# A nanobody against the antitoxin VapB45

The site on bacterial antitoxin VapB45 poses a mixed chemical problem. Its helices carry small hydrophobic side chains among charged ones, and a short strand beside them offers backbone hydrogen bonds. A binder has to cover the nonpolar surface without stranding the polar groups.

Target sequence: MLGFDRITFDPRIMGGQACIRGMRIPVSLIVNLVAHGKTVEQILEEYPDLEPEDIRQALEYAARVRTLPVQ

Starting nanobody: QVQLVESGGGLVQAGGSLRLSCAASGRTSSIKIMGWFRQAPGKERDIVAAINSSGTFKYYADSVKGRFTISRDNAKNTVYLQMNSLKPEDTAVYYCNAIYGPSGSSYFFESWGQGTQVTVSS

Here is the predicted structure of the unmutated complex.
Amino acid sequence: MLGFDRITFDPRIMGGQACIRGMRIPVSLIVNLVAHGKTVEQILEEYPDLEPEDIRQALEYAARVRTLPVQ
Amino acid sequence: QVQLVESGGGLVQAGGSLRLSCAASGRTSSIKIMGWFRQAPGKERDIVAAINSSGTFKYYADSVKGRFTISRDNAKNTVYLQMNSLKPEDTAVYYCNAIYGPSGSSYFFESWGQGTQVTVSS
């Protein structure tokens, strides 16, 4: 799906989970940080390699793309 | 699973206001994030706003900041989108979305409502 240029899938990184720009930061981490009440500013402070657009794309990806349990 | 029902759409003059509602049912305790997306004819469905279950996280697309407010009523399992200073460019079908799944999990599911039409006339 075009439009997610910051979401990467590399089998050598987190078993091929959706991650941010080839880093070991999966989309699910961002989703769980948000669910636990972190703000965008707090996430960027904790993960300074992230950019605001990464968080936006992670949220859009999570809302549109069904994921399945990893064995 | 989680089911979502939107309401509150309609026809409004530019500069007017509407309030959208999204009622969630089913496994609502597993909801991580709820949000609003919109899709104009010939365009992709885009995020408008998002809110976490506690209401401590809110996100707005740049095009709606200062005009739209997302909120929730946990007693009713309902999320609202207050849309003020509406413009013809806001004309779209508005969809409610929920991201849900086990706490702390590496996976999640999504649910969409059927959509509610918002039309802003000039």

All structures and outcomes here come from computational prediction, so real binding may differ. Residues are numbered sequentially along each chain, not by an antibody scheme. Every swap is in the binder, and each step is made on, and compared with, the best design so far.

## CDR3 and CDR2 across the strand and helices

Step 1 combines Tyr107Ile, Phe108Ala and Glu110Asp, and is predicted to impair binding severely. Originally, binder Tyr107 rests on target Leu68 and Pro69, Phe108 covers target Ser28, Val31, Ala62 and Thr67, and Glu110 meets target Ala63 and Arg66. The variant has no reliable placement. Shrinking all three side chains probably removes too much packing.

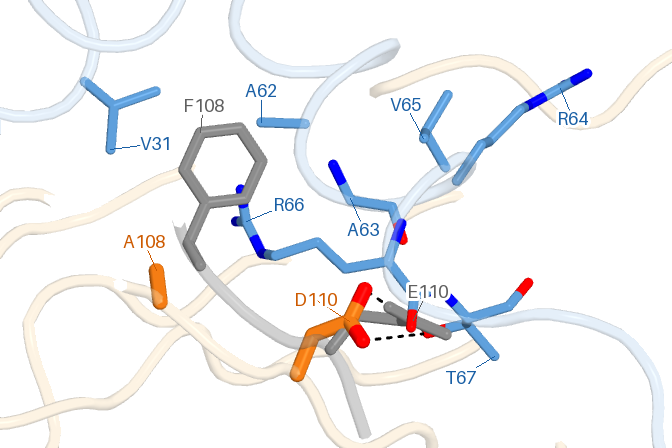
Phe108Ala and Glu110Asp near target Val31, Ala62, Arg66 and Thr67, with old side chains gray, new ones orange and target residues blue. In every panel, a dashed line is a polar contact in that particular model; some don't hold up in repeat predictions, and the text doesn't count them.

Step 2, Ser106Asn, leaves predicted binding about the same. The serine only grazes target Gln17 and Ser28, and asparagine adds equally faint contact with target Pro69 and Val70. Serine stays.

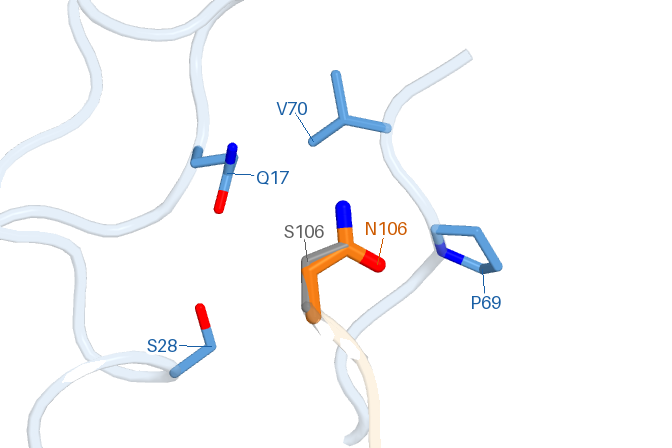
Ser106Asn beside target Gln17, Ser28, Pro69 and Val70.

With Phe57Glu in step 3, the modelled interaction gets much weaker. The CDR2 phenylalanine lies against target Val34, Thr39, Val40 and Leu59, whereas the variant cannot be placed with confidence. A carboxylate is presumably costly to bury in this largely hydrophobic patch.

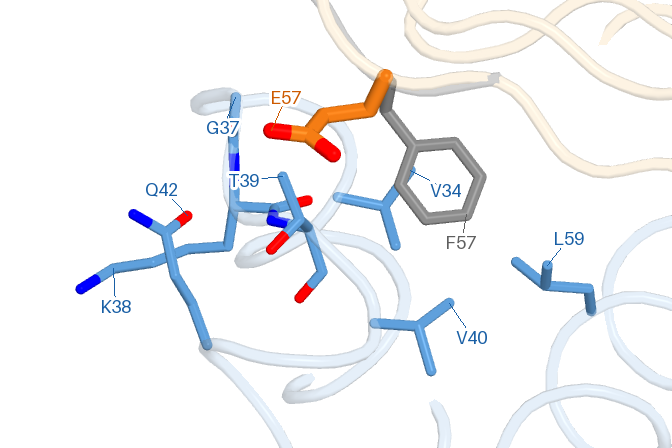
Phe57Glu laid onto the earlier pose, near target Val34, Thr39, Val40 and Leu59.

Step 4 makes Tyr107Arg, which is predicted to bind worse. Arginine keeps the contact with target Pro69 but loses Leu68, which binder Phe109 picks up. A flexible, charged chain seems to cover this nonpolar stretch less well than a ring.

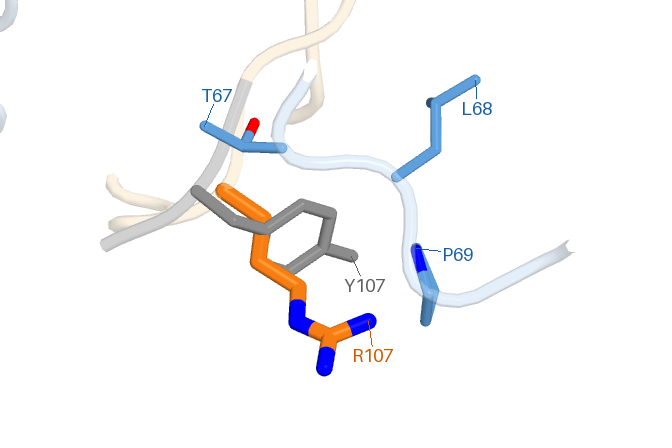
Tyr107Arg beside target Thr67, Leu68 and Pro69.

Tyr59Arg, Gly104Ser and Phe108Tyr make up step 5, and the modelled interaction weakens sharply. No dependable pose emerges. Binder Tyr59 had leaned on target Arg56, so an arginine there may be repelled, while Gly104 had only brushed target Asn32. The effect of Phe108Tyr cannot be separated from the others.

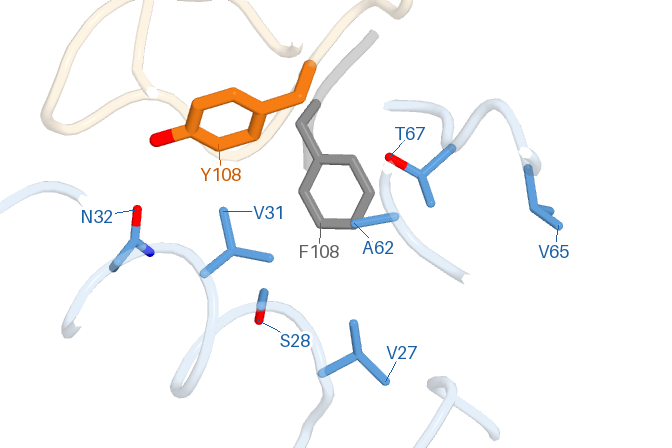
Phe108Tyr laid onto the earlier pose, near target Ser28, Val31, Ala62 and Thr67.

Step 6, with Asn97Val, Ile99Leu and Phe108Ser, is predicted to impair binding, and its pose is uncertain. Valine cannot make the side-chain hydrogen bond from binder Asn97 to the backbone of target Ala63. Leucine reshapes the side chain lying on target Ala62 and Ala63, and serine removes the ring from target Val31. Any of these could contribute.

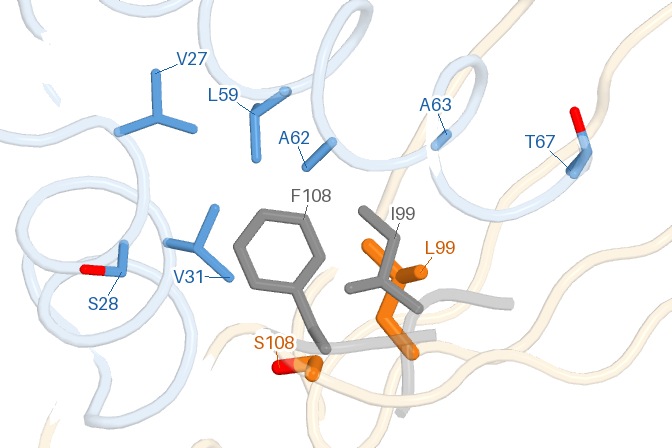
Phe108Ser and Ile99Leu near target Val31, Ala62, Ala63 and Thr67.

Step 7 brings together Gly101Leu, Ser106Asn and Phe108Tyr, and the modelled interaction gets much stronger. Binder Leu101 packs against target Val70, where glycine had no steady contact, and Asn106 forms a backbone hydrogen bond with the same valine. Binder Tyr108 touches target Val31, Leu68 and Val70, and its backbone partner moves from Thr67 to Leu68. Binder Lys32 and Ser105 lose their hydrogen bonds to target Asn32.

CDR3 appears to settle into a new register along the strand. Since Ser106Asn was neutral alone and Phe108Tyr was also in step 5, the gain may depend on the leucine or on the combination. All three swaps are carried forward.

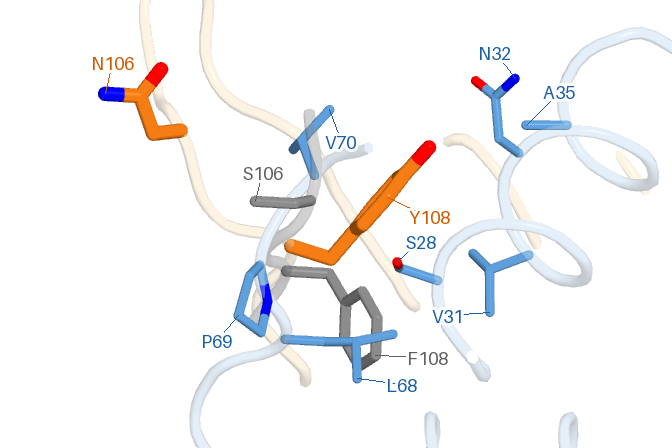
Phe108Tyr and Ser106Asn near target Val31, Leu68, Pro69 and Val70.

## The CDR3 side chains along the strand

Step 8 introduces Phe57His, Ile99Val and Tyr108Asn, and is predicted to bind far worse. The model finds no convincing arrangement. Binder positions 57 and 108, which covered target Val34 and Val31 respectively, both become smaller and more polar, and position 99 loses a carbon. Reduced hydrophobic cover is a plausible cause.

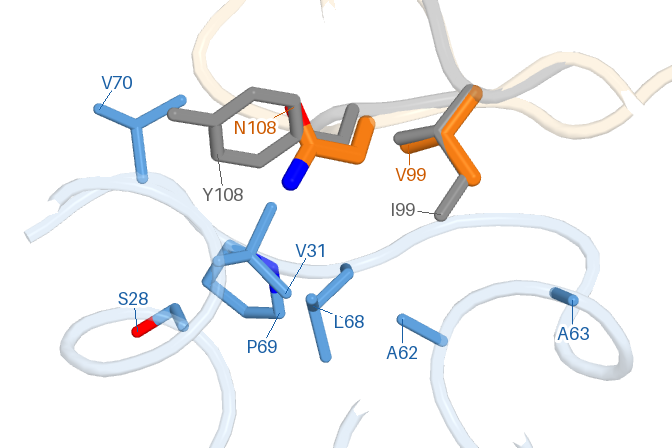
Tyr108Asn and Ile99Val laid onto the earlier pose, near target Val31, Ala62, Leu68 and Val70.

Phe109Tyr, in step 9, makes no appreciable difference to the modelled interaction. Either ring sits on target Thr67, and the hydroxyl finds no new partner. Phenylalanine stays.

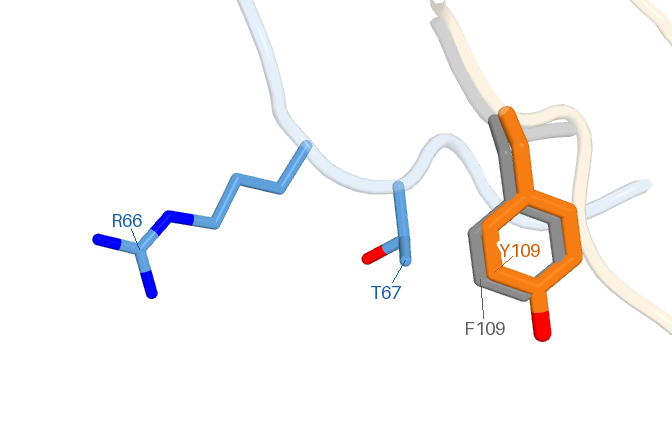
Phe109Tyr beside target Arg66 and Thr67.

Step 10 is Tyr108Leu, predicted to impair binding greatly. Leucine keeps the contacts with target Val31, Leu68 and Val70 and the backbone hydrogen bond, and even adds Ser28. Elsewhere, binder Leu101 leaves target Val70, Ile47 leaves target Leu59, and Trp112 loses its hydrogen bond to the backbone of target Ala63. The ring may hold the surrounding interface in place in a way that a branched chain cannot.

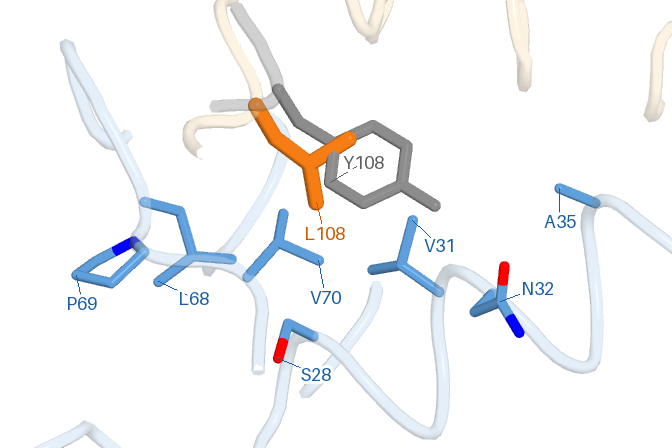
Tyr108Leu among target Ser28, Val31, Leu68 and Val70.

In step 11, Ile99Leu, Tyr107Trp and Phe109Thr leave the modelled interaction far weaker. Tryptophan adds target Leu68 to the tyrosine's contacts with Thr67 and Pro69, but binder Tyr108 stops packing on that leucine. Binder Leu99 keeps target Ala62 and loses Ala63, while Thr109 gives up target Thr67 and merely skims Arg66. The losses seem to outweigh the larger ring's reach.

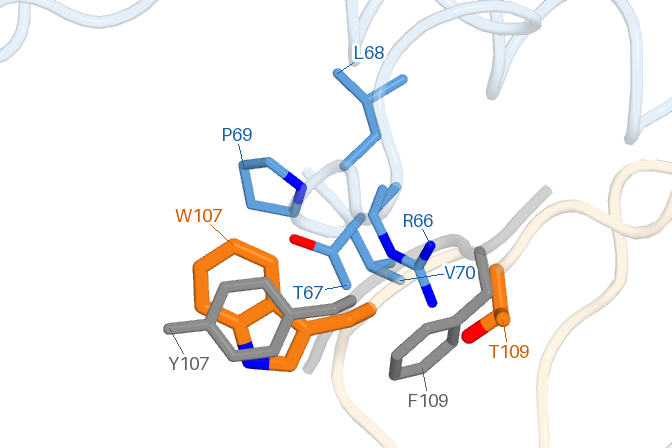
Tyr107Trp and Phe109Thr along target Arg66 to Val70.

## CDR2 on the helical face

Step 12 combines Tyr59Leu, Ser103Arg and Phe109Tyr, and is predicted to improve binding. Binder Leu59 keeps the tyrosine's contact with target Arg56 and adds Ile55. Its neighbour Phe57 now also reaches target Ile43 and Ile55, and binder Tyr108 gains target Asn32, although Asn97 loses its hydrogen bond to target Ala63.

Binder position 103 has no steady contact before or after, and Tyr109 was neutral alone. Closer packing around CDR2 is therefore the likeliest explanation, though Tyr59Leu is not tested by itself. All three swaps are kept.

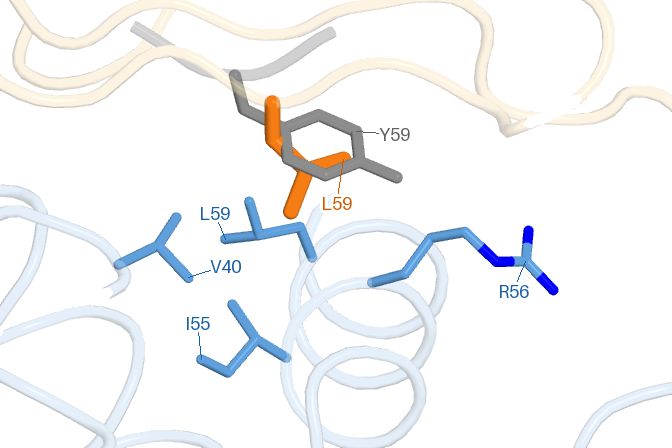
Tyr59Leu near target Val40, Ile55, Arg56 and Leu59.

Step 13 makes Phe57Trp, Leu59Met and Ile99Val, and the result is predicted to bind much worse. Despite its size, tryptophan loses target Val40, Ile43 and Ile55. Methionine also loses Ile55, and valine touches target Ala63 instead of Ala62. Binder Ile47 drops its backbone hydrogen bond to target Glu60. These side chains are all hydrophobic, which suggests that shape matters too.

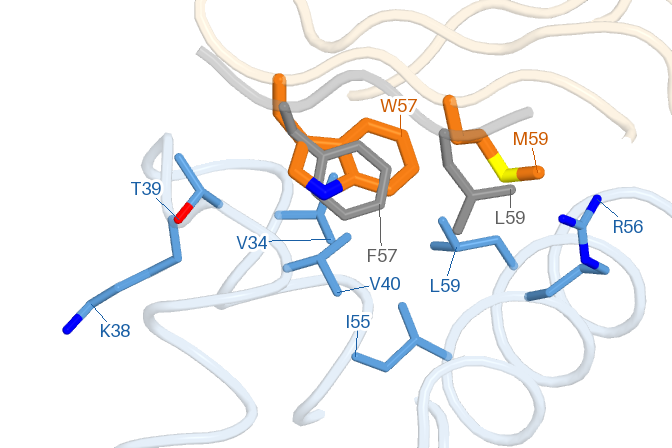
Phe57Trp and Leu59Met near target Val34, Val40, Ile55 and Arg56.

Phe57Asp, Tyr109Asp and Glu110Tyr, in step 14, are predicted to impair binding heavily. The variant has no trustworthy pose. Carboxylates replace the rings on the hydrophobic patch and on target Thr67, and a bulky ring replaces the glutamate beside target Ala63. Step 3 suggests that the acid at binder position 57 could be enough.

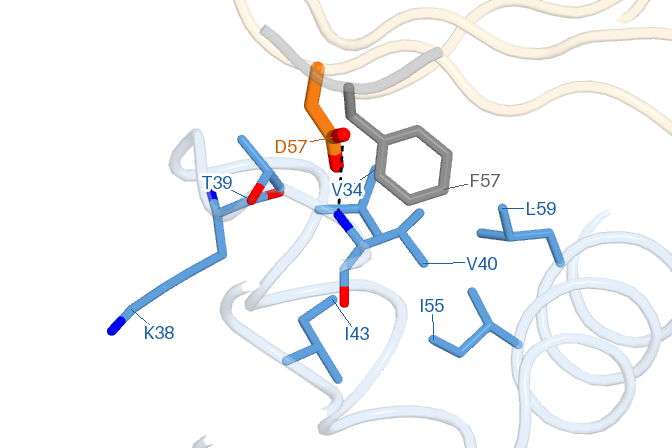
Phe57Asp near target Val34, Val40, Ile43, Ile55 and Leu59.

## Around the end of the target's helix

With Glu110Ala alone in step 15, the modelled interaction gets stronger. The glutamate packed only on target Ala63. Alanine keeps that contact, adds target Arg66 and forms a backbone hydrogen bond with it. A small side chain probably lets the two backbones approach more closely. The swap is carried forward.

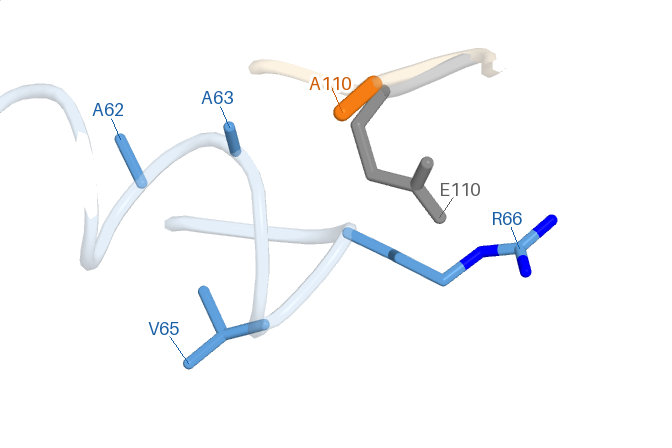
Glu110Ala beside target Ala62, Ala63, Val65 and Arg66.

Step 16, with Ala50Tyr, Thr56Leu and Asn97Ala, is predicted to bind worse. Where alanine hardly reached target Leu59, tyrosine packs on it and hydrogen-bonds to the backbone of target Leu59 and Glu60. However, binder Leu56 loses the threonine's hydrogen bond to the backbone of target Gly37, Ala97 loses target Ala63, and Ile47 loses its bond to target Glu60. The new contacts apparently do not make up for these.

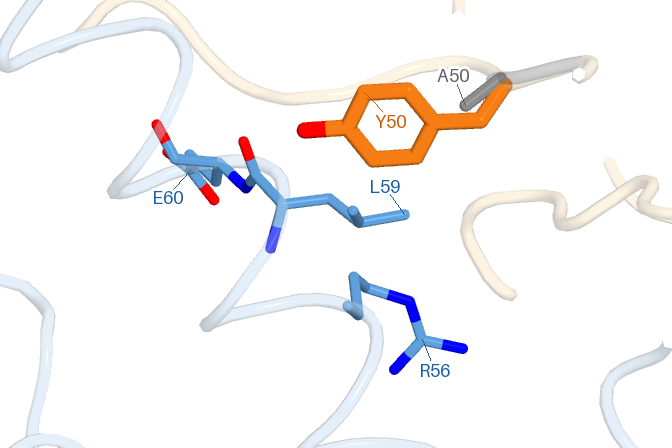
Ala50Tyr near target Arg56, Leu59 and Glu60.

Step 17 is Ile99Trp, and the modelled interaction becomes far weaker. Isoleucine touched only target Ala62, whereas tryptophan also spreads over Ala63, Arg66, Thr67 and Leu68. Meanwhile binder Arg45 loses its backbone hydrogen bond to target Arg64, Asp46 loses its salt bridge to that arginine, and Asn97 leaves target Ala63. The bulky ring may wedge the framework away from the helix.

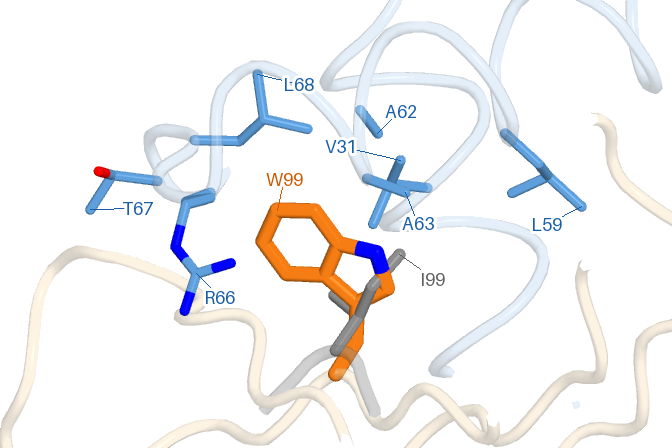
Ile99Trp among target Ala62, Ala63, Arg66, Thr67 and Leu68.

## The whole interface

The best design overall comes from step 15. It carries Tyr59Leu, Gly101Leu, Ser103Arg, Ser106Asn, Phe108Tyr, Phe109Tyr and Glu110Ala, has a confidently modelled interface, and is predicted to bind far better than the starting nanobody.

Final sequence: QVQLVESGGGLVQAGGSLRLSCAASGRTSSIKIMGWFRQAPGKERDIVAAINSSGTFKLYADSVKGRFTISRDNAKNTVYLQMNSLKPEDTAVYYCNAIYLPRGSNYYYASWGQGTQVTVSS

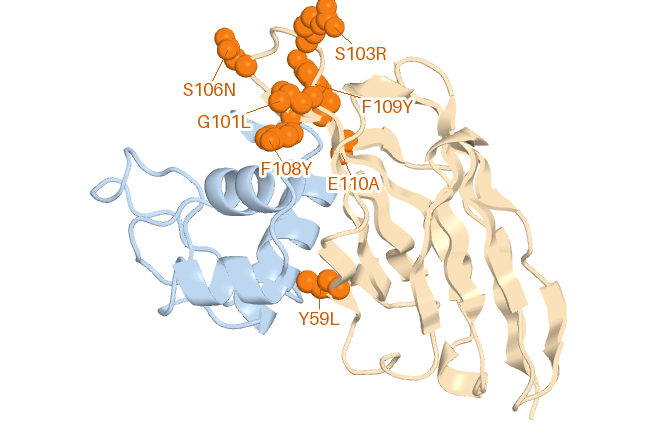
The final complex, with the target pale blue, the binder pale orange and side chains that differ from the start as orange spheres.

On the hydrophobic patch around target Val34, Val40, Ile43, Ile55 and Leu59, the predictions favor phenylalanine at binder position 57, with leucine beside it at 59. Along the strand, they favor rings at binder positions 107 to 109, especially tyrosine at 108, together with Leu101 against target Val70. A small alanine at 110 completes the backbone pairing with target Arg66, Leu68 and Val70. Isoleucine is favored at binder position 99, and the polar contacts with target Gly37, Glu60 and Arg64 appear worth preserving.

The predictions argue against a charge at binder position 57 or 107, loss of the ring at 108, and tryptophan at 57 or 99. Extra contacts from one side chain are not expected to help when they cost the contacts around it.